# Swapping residues in a nanobody against Coxiella Mip

The target was the FKBP-type domain of the peptidyl-prolyl cis-trans isomerase Mip from Coxiella burnetii.

Target sequence: NDEVTVNYEGRLINGTVFDSSYKRGQPATFPLKSVIKGWQEALTRMKPGAIWEIYVPPQLAYGEQGAPGVIGPNEALIFKVNLISVKKK

Starting nanobody, numbered sequentially: QLQLVESGGGLVQAGGSMRLSCAASGSLLNTILGWHRQAPGKQRELVAAIAGDITNYDDSVKGRFTISRDNTKNTVYLQMNSLKVEDTAVYYCARYRLPFDEGAYWGQGTQVTVSS

The predicted pose of the binder on its target:
Amino acid sequence: NDEVTVNYEGRLINGTVFDSSYKRGQPATFPLKSVIKGWQEALTRMKPGAIWEIYVPPQLAYGEQGAPGVIGPNEALIFKVNLISVKKK
Amino acid sequence: QLQLVESGGGLVQAGGSMRLSCAASGSLLNTILGWHRQAPGKQRELVAAIAGDITNYDDSVKGRFTISRDNTKNTVYLQMNSLKVEDTAVYYCARYRLPFDEGAYWGQGTQVTVSS
């Protein structure tokens, strides 16, 4: 399975930023199959170098469970995703 | 394999202070950390969360509690000041890795009892 290296910022619909690789000062690398479905759908369509703003409905994110402490139930999320590279595995 | 171990709980008088620690067995980089609490007969509820420089607090603890992290020790803290009897609960440390499609990792909890 492929790994992707990205810079990203995630925010709630109300604008609250809940996660950012930029604030950590370095890109993040993820196994593509390990991320939420909305990311999997977007990243398979992106080419390296692309910067997309994606709106992820709760069904393709964290659903009714949310991510307690950060993302409430049934929250749609907005991500700005810069795909830096893809490493085939 | 990841383990989260809370410590620092105990008995404290109302108006007092206490600091909880949550030590992780591995790196907490790129993670979201939180403290939750559960009083007897109540649902587990958010107390505080930290992601990078962003912090979020339940309204009932704003101004009294502060969440922080020490990445060199893989530890997250909850400083609790001006404690009230209603703060009595088991406090749990939690870790999320967004944007992963997985649930939280939870610690075993530490009891905080505030006496009047």

All structures and outcomes here were computed rather than measured, so read every binding effect as a prediction.

## Asn56→Tyr/Phe100→Val

In the model, Asn56→Tyr/Phe100→Val appeared to weaken binding, so the starting sequence remained the working design. Asn56 in CDR2 had only grazed target Gly69, while Phe100 in CDR3 had rested against target Phe30 and Ser34. The mutant could not be placed reliably, leaving no contacts to explain the loss.

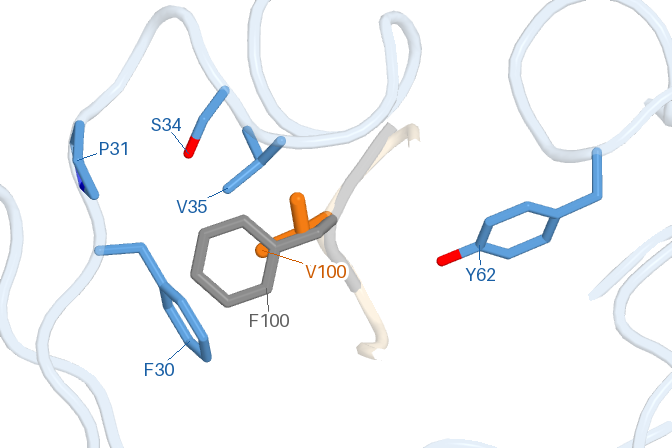
Phe100→Val, with the old side chain gray, the new one orange, and target residues including Phe30, Ser34 and Tyr62 blue. Here and below, any dashes link polar atoms that lie close in one sampled model; the text goes by what most predictions agree on, which may be fewer bonds.

## Tyr96→Arg

The Tyr96→Arg mutant was predicted to bind more tightly and became the working design. This CDR3 position traded target Pro68 for Tyr62 while keeping Ala67, a shift that arginine's long, flexible chain may have allowed. Other contacts moved too, with binder Asp53 gaining a salt bridge to target Lys23, so the benefit may not have been purely local.

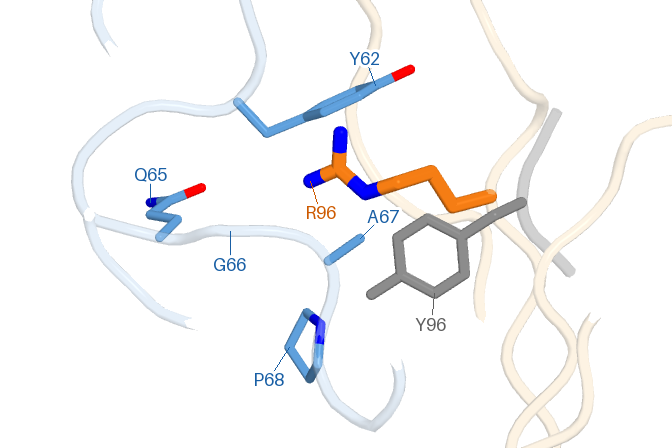
Tyr96→Arg beside target Tyr62, Ala67 and Pro68.

## Arg96→Gly/Phe100→Ala

The prediction placed Arg96→Gly/Phe100→Ala far below the working design, and it was dropped. The swaps cut away side chains that had touched target Tyr62 and Ala67, and Phe30 and Ser34, respectively. Lost packing was a plausible cause, but no dependable complex emerged, and neither swap could be blamed alone.

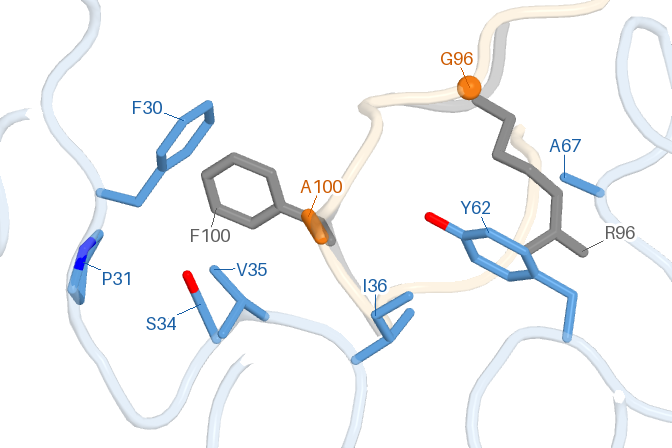
Arg96→Gly/Phe100→Ala near target Phe30, Ser34, Tyr62 and Ala67.

## Arg97→Lys/Phe100→Leu

Arg97→Lys/Phe100→Leu sent predicted binding down and was not kept. Either side chain at CDR3 position 97 merely brushed the target, and Leu100 retained target Phe30 and Ser34 while adding Val35. These contacts explained little, although losses elsewhere, including binder Ala51 against target Val70, may have contributed.

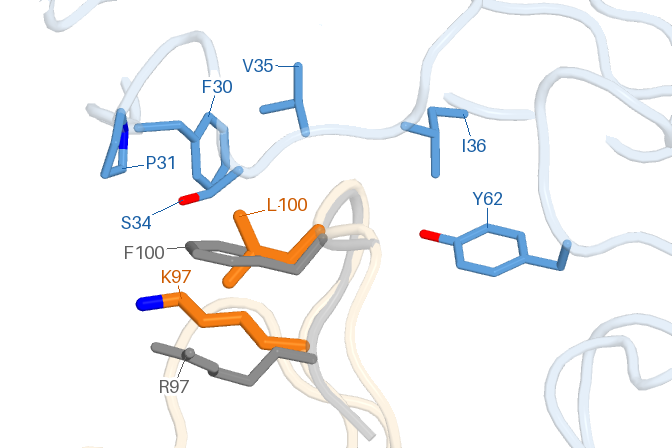
Arg97→Lys/Phe100→Leu near target Phe30, Val35 and Tyr62.

## Gly52→Leu

With Gly52→Leu in place, the binder outperformed the working design in the model, and the swap was carried forward. Glycine in CDR2 had scarcely reached target Phe18, whereas leucine lay against Val17, Phe18, Asp19 and Lys23. It probably buried nonpolar surface that had gone unused, outweighing a lost hydrogen bond from binder Asn30 to target Arg24.

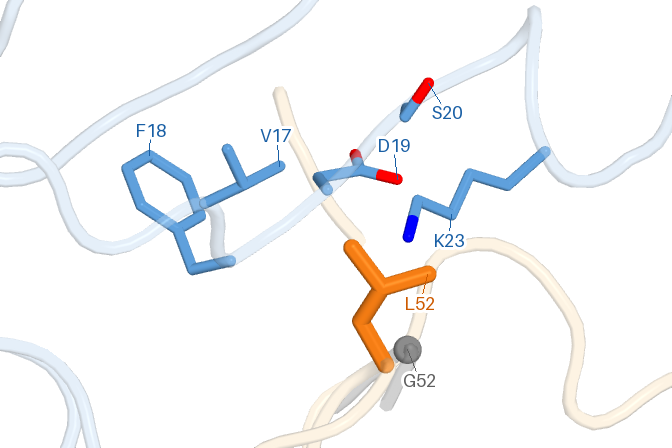
Gly52→Leu beside target Val17, Phe18, Asp19 and Lys23.

## Ile32→Val/Ala104→Ile

In the Ile32→Val/Ala104→Ile mutant, predicted recognition of the target was better, and both swaps were kept. Val32 in CDR1 held on to target Val70 and added Ala67. In CDR3, Ile104 reached target Gln65 and Pro68, where alanine had made no lasting contact. Binder Arg96 also gained a hydrogen bond to the backbone of target Tyr62. The pair seemed to fit this target loop more snugly, though the credit could not be divided.

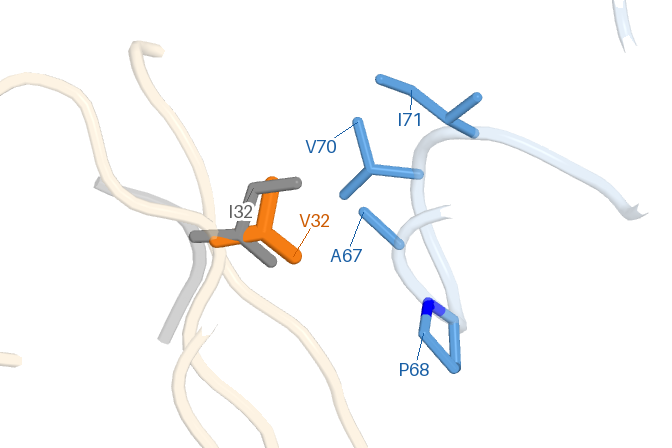
Ile32→Val beside target Ala67, Pro68 and Val70.

## Ile54→Leu

Ile54→Leu appeared to leave modelled binding no better or worse, so Ile54 stayed. Both isomers at this CDR2 position covered target Thr16 and Phe18, suggesting that the placement of the branch mattered little.

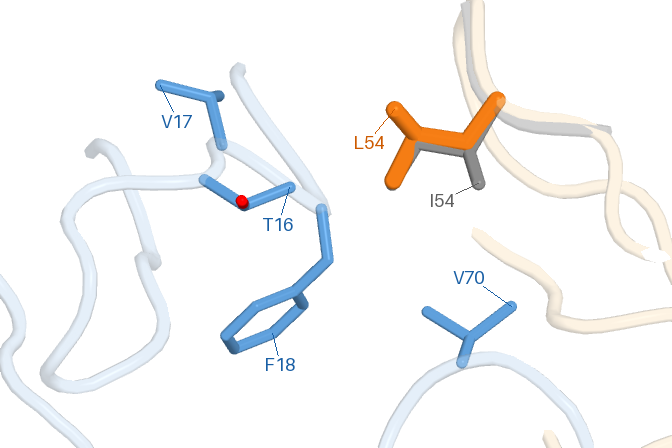
Ile54→Leu beside target Thr16 and Phe18.

## Asp101→Asn

The Asp101→Asn mutant was expected to bind about as tightly as the working design and was not adopted. The neutral amide lost this CDR3 position's salt bridge to target Lys37 but kept the backbone hydrogen bond with Ser34 and the contact with Ile36. The charge therefore looked dispensable.

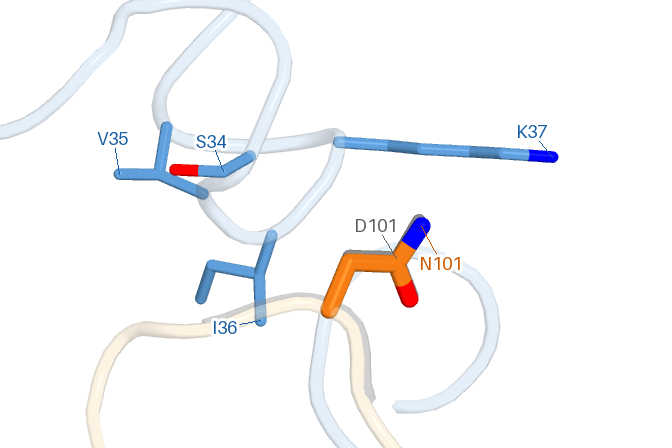
Asp101→Asn near target Ser34, Ile36 and Lys37.

## Asp101→Tyr

The prediction put Asp101→Tyr level with the working design, which kept aspartate. Tyrosine gave up the salt bridge and spread across target Ser34, Val35 and Ile36. The backbone hydrogen bond with target Ser34 survived again, a reminder that main-chain contacts can persist under very different side chains.

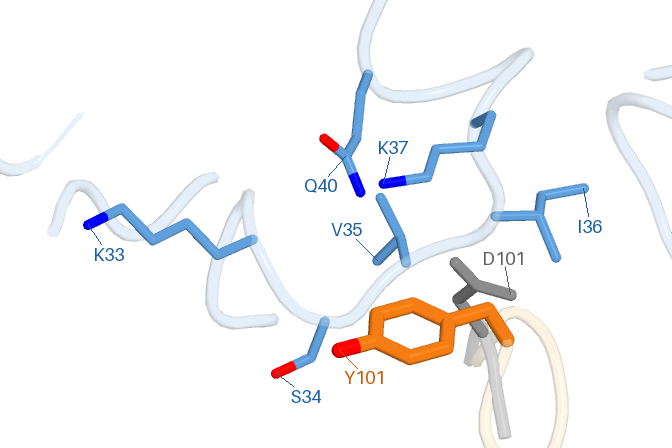
Asp101→Tyr near target Ser34, Val35, Ile36 and Lys37.

## Phe100→Leu

Phe100→Leu left predicted binding flat and was set aside. Leucine preserved the contacts with target Phe30 and Ser34 and added Val35, so an aromatic ring seemed unnecessary. This cast suspicion on Arg97→Lys in the earlier pair, although the working design had changed since then.

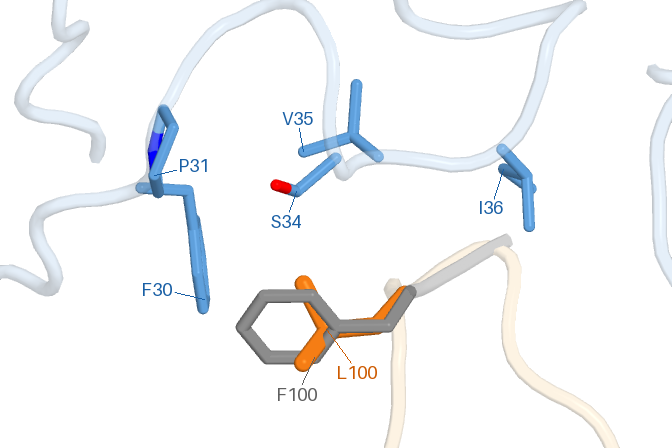
Phe100→Leu beside target Phe30, Ser34 and Val35.

## Leu52→Arg

With Leu52→Arg, the binder was predicted to underperform the working design, so leucine remained. Arginine touched target Lys23 and hydrogen-bonded to its backbone, but abandoned Val17, Phe18 and Asp19. The new bond probably could not repay that lost packing, and a positive charge near lysine may have added to the cost.

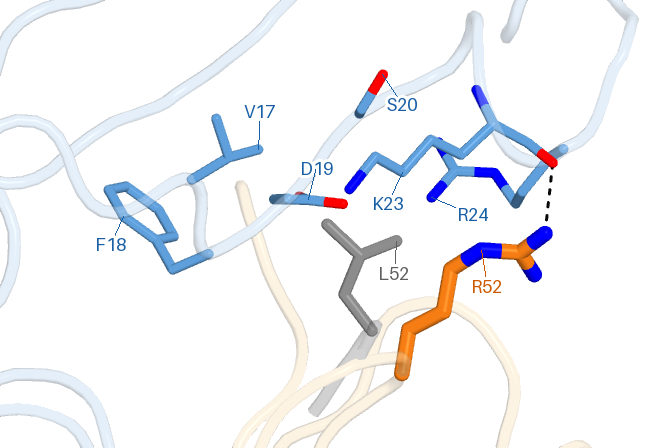
Leu52→Arg near target Val17, Phe18, Asp19 and Lys23.

## Phe100→Met

In the Phe100→Met mutant, modelled recognition was intact but no better, and Phe100 stayed. Methionine met target Phe30 and Ser34 as the ring had, again suggesting that a sizeable nonpolar side chain sufficed.

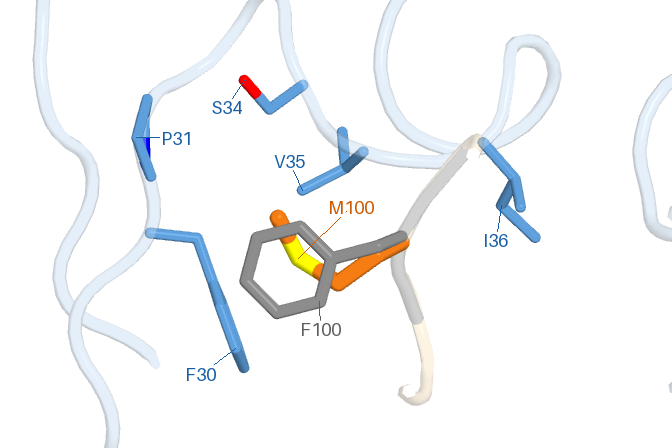
Phe100→Met beside target Phe30 and Ser34.

## Leu98→Met

In the model, Leu98→Met appeared to make no difference to binding and was not retained. Both side chains at this CDR3 position nestled against target Phe18, Asp19 and Tyr62. Their similar size and hydrophobicity probably suited the aromatic neighbours equally.

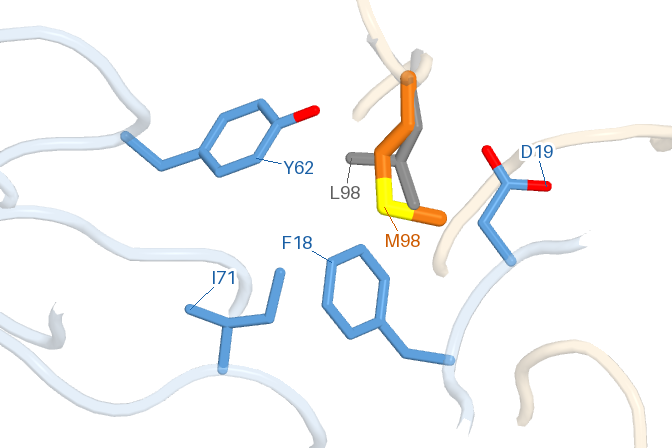
Leu98→Met among target Phe18, Asp19 and Tyr62.

## Asp53→Glu

The Asp53→Glu mutant was predicted to bind about as tightly as the working design, which went unchanged. The salt bridge from CDR2 to target Lys23 persisted, presumably because the flexible lysine could accommodate a longer acid.

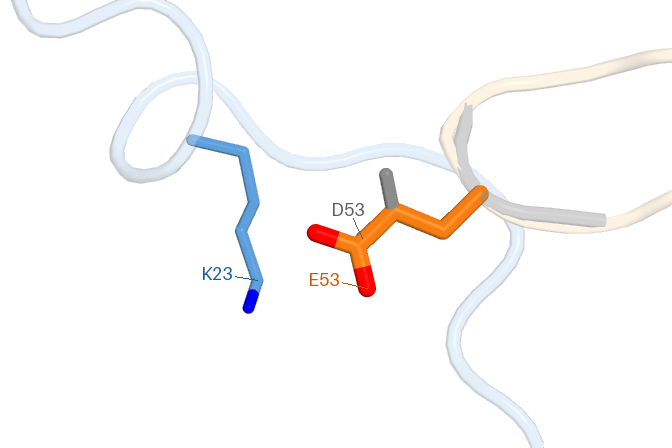
Asp53→Glu beside target Lys23.

## Arg96→Tyr

The model placed Arg96→Tyr far below the working design, so arginine stayed. Arginine had leaned on target Tyr62 and Ala67 and hydrogen-bonded to the backbones of Tyr62 and Gly66. Tyrosine moved both its packing and its bonds to target Ala67 and Pro68. Meanwhile binder Val32 lost target Ala67, and binder Ile104 lost target Gln65. The drop may have been so large because those later swaps relied on the arrangement that arginine supported.

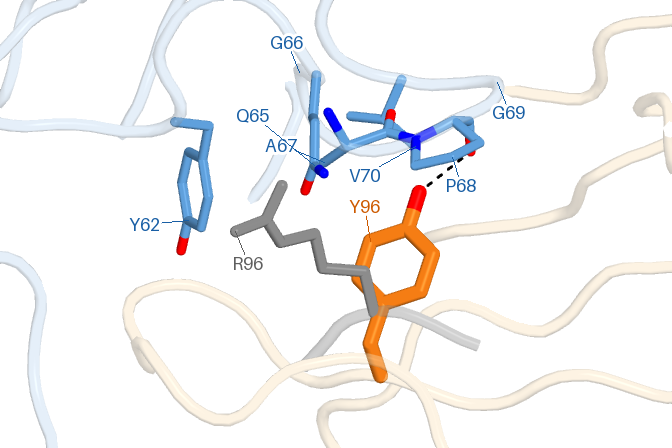
Arg96→Tyr beside target Tyr62, Gly66, Ala67 and Pro68.

## Asn30→Tyr/Leu98→Lys

Asn30→Tyr/Leu98→Lys drove predicted binding sharply down and was discarded. In CDR1, Tyr30 kept target Arg24 and added Ala28 and Phe30. Lys98 kept leucine's neighbours and formed a salt bridge with target Asp19, so the new contacts alone did not explain the result. Stripping water from a charge beside target Phe18 and Tyr62 may have been costly, but the bulky tyrosine could also have been responsible.

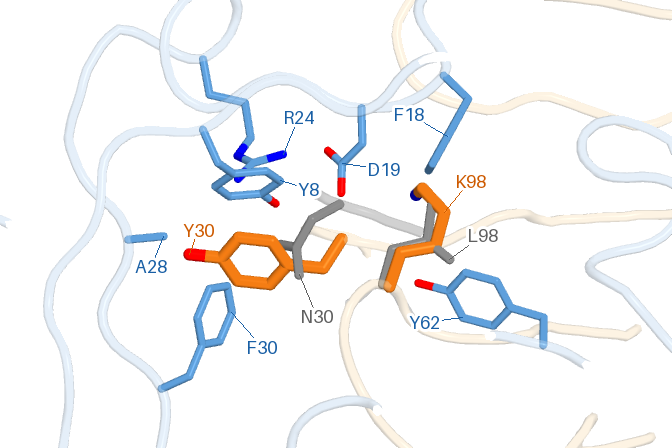
Asn30→Tyr/Leu98→Lys near target Phe18, Asp19, Arg24 and Tyr62.

## Pro99→Gly/Phe100→Ala

Carrying Pro99→Gly/Phe100→Ala, the binder fell short of the working design in the model, and neither swap was kept. Gly99 preserved the backbone hydrogen bond with target Ile36 but lost proline's contacts with Phe30 and Trp39, while Ala100 only skimmed target Phe30 and Ser34. Reduced nonpolar contact and a floppier CDR3 were both plausible causes.

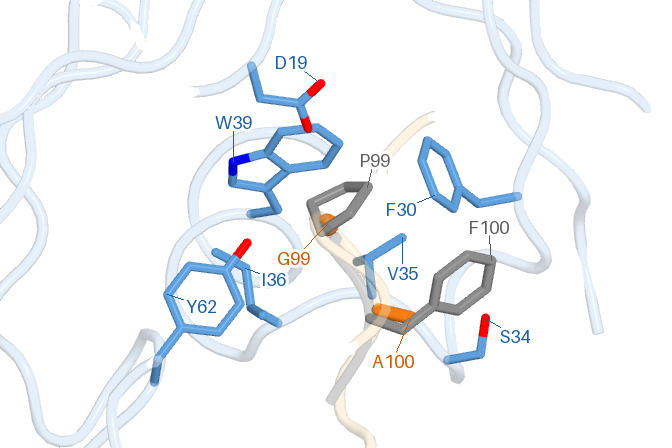
Pro99→Gly/Phe100→Ala near target Phe30, Ile36 and Trp39.

## Ile104→Leu

In the Ile104→Leu mutant, predicted recognition was about the same, and isoleucine remained. Leucine still covered target Gln65 and Pro68, and a new hydrogen bond from its backbone to Gln65 brought no evident gain.

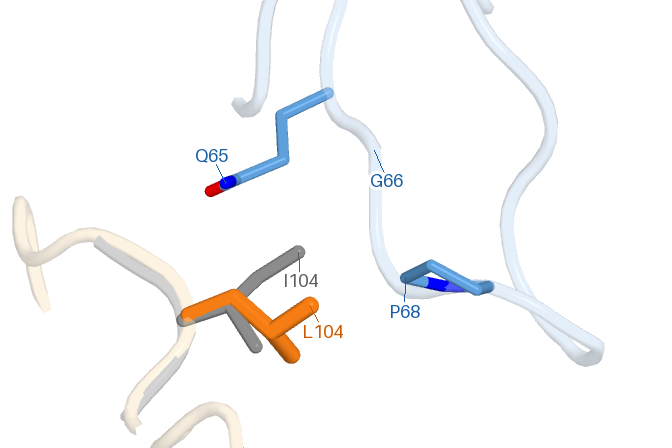
Ile104→Leu beside target Gln65 and Pro68.

## Leu29→Gln

Leu29→Gln appeared to leave modelled binding where it was and was not adopted. Either side chain at this CDR1 position lay against target Arg24, suggesting a contact tolerant of polarity.

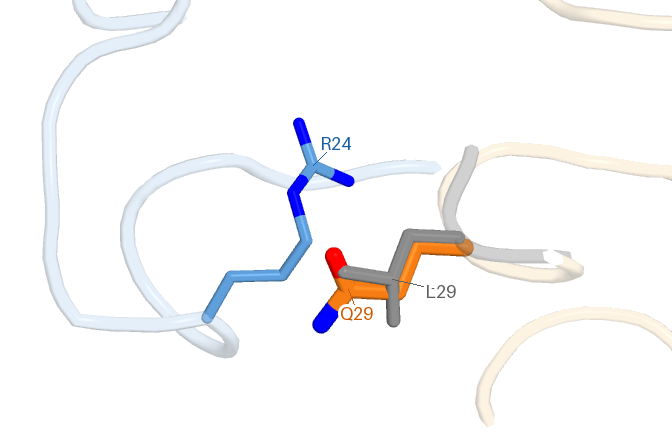
Leu29→Gln beside target Arg24.

## The resulting design

The best design combined Ile32→Val/Gly52→Leu/Tyr96→Arg/Ala104→Ile. It was predicted to bind far better than the starting nanobody, with a confidently modelled interface.

Final sequence: QLQLVESGGGLVQAGGSMRLSCAASGSLLNTVLGWHRQAPGKQRELVAAIALDITNYDDSVKGRFTISRDNTKNTVYLQMNSLKVEDTAVYYCARRRLPFDEGIYWGQGTQVTVSS

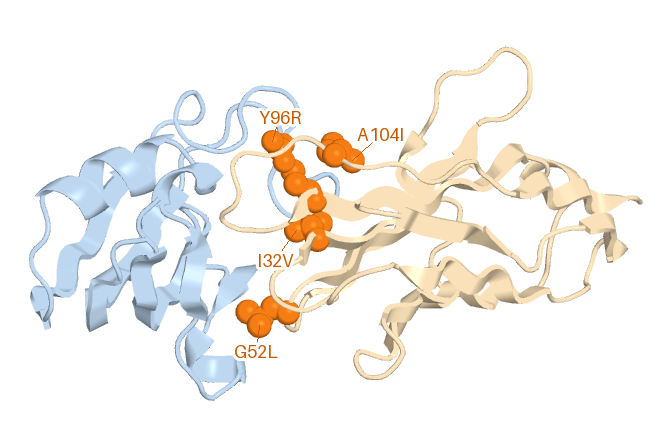
The whole final complex, with the target pale blue, the binder pale orange, and side chains that differ from the start as orange spheres.

## What this target wants from a binder

The predictions favored arginine at binder position 96, against target Tyr62, Gly66 and Ala67, and leucine at 52, over target Val17 and Phe18. They also favored Val32 together with Ile104 along the target loop from Gln65 to Val70, with leucine serving equally at 104.

In the middle of CDR3, the favored designs presented nonpolar side chains to the target's aromatic residues: leucine or methionine at 98, proline at 99, and phenylalanine, leucine or methionine at 100. Binder positions 29 and 101 tolerated changes in chemistry, and 53 and 54 accepted close relatives.

The predictions argued against tyrosine at 96 and arginine or glycine at 52. Paired swaps gave less certain warnings against shrinking 96, 99 or 100, placing lysine at 97 or 98, and placing tyrosine at 30 or 56. Overall, they favored covering the target's nonpolar surface, while an extra hydrogen bond or salt bridge was no guarantee of a gain.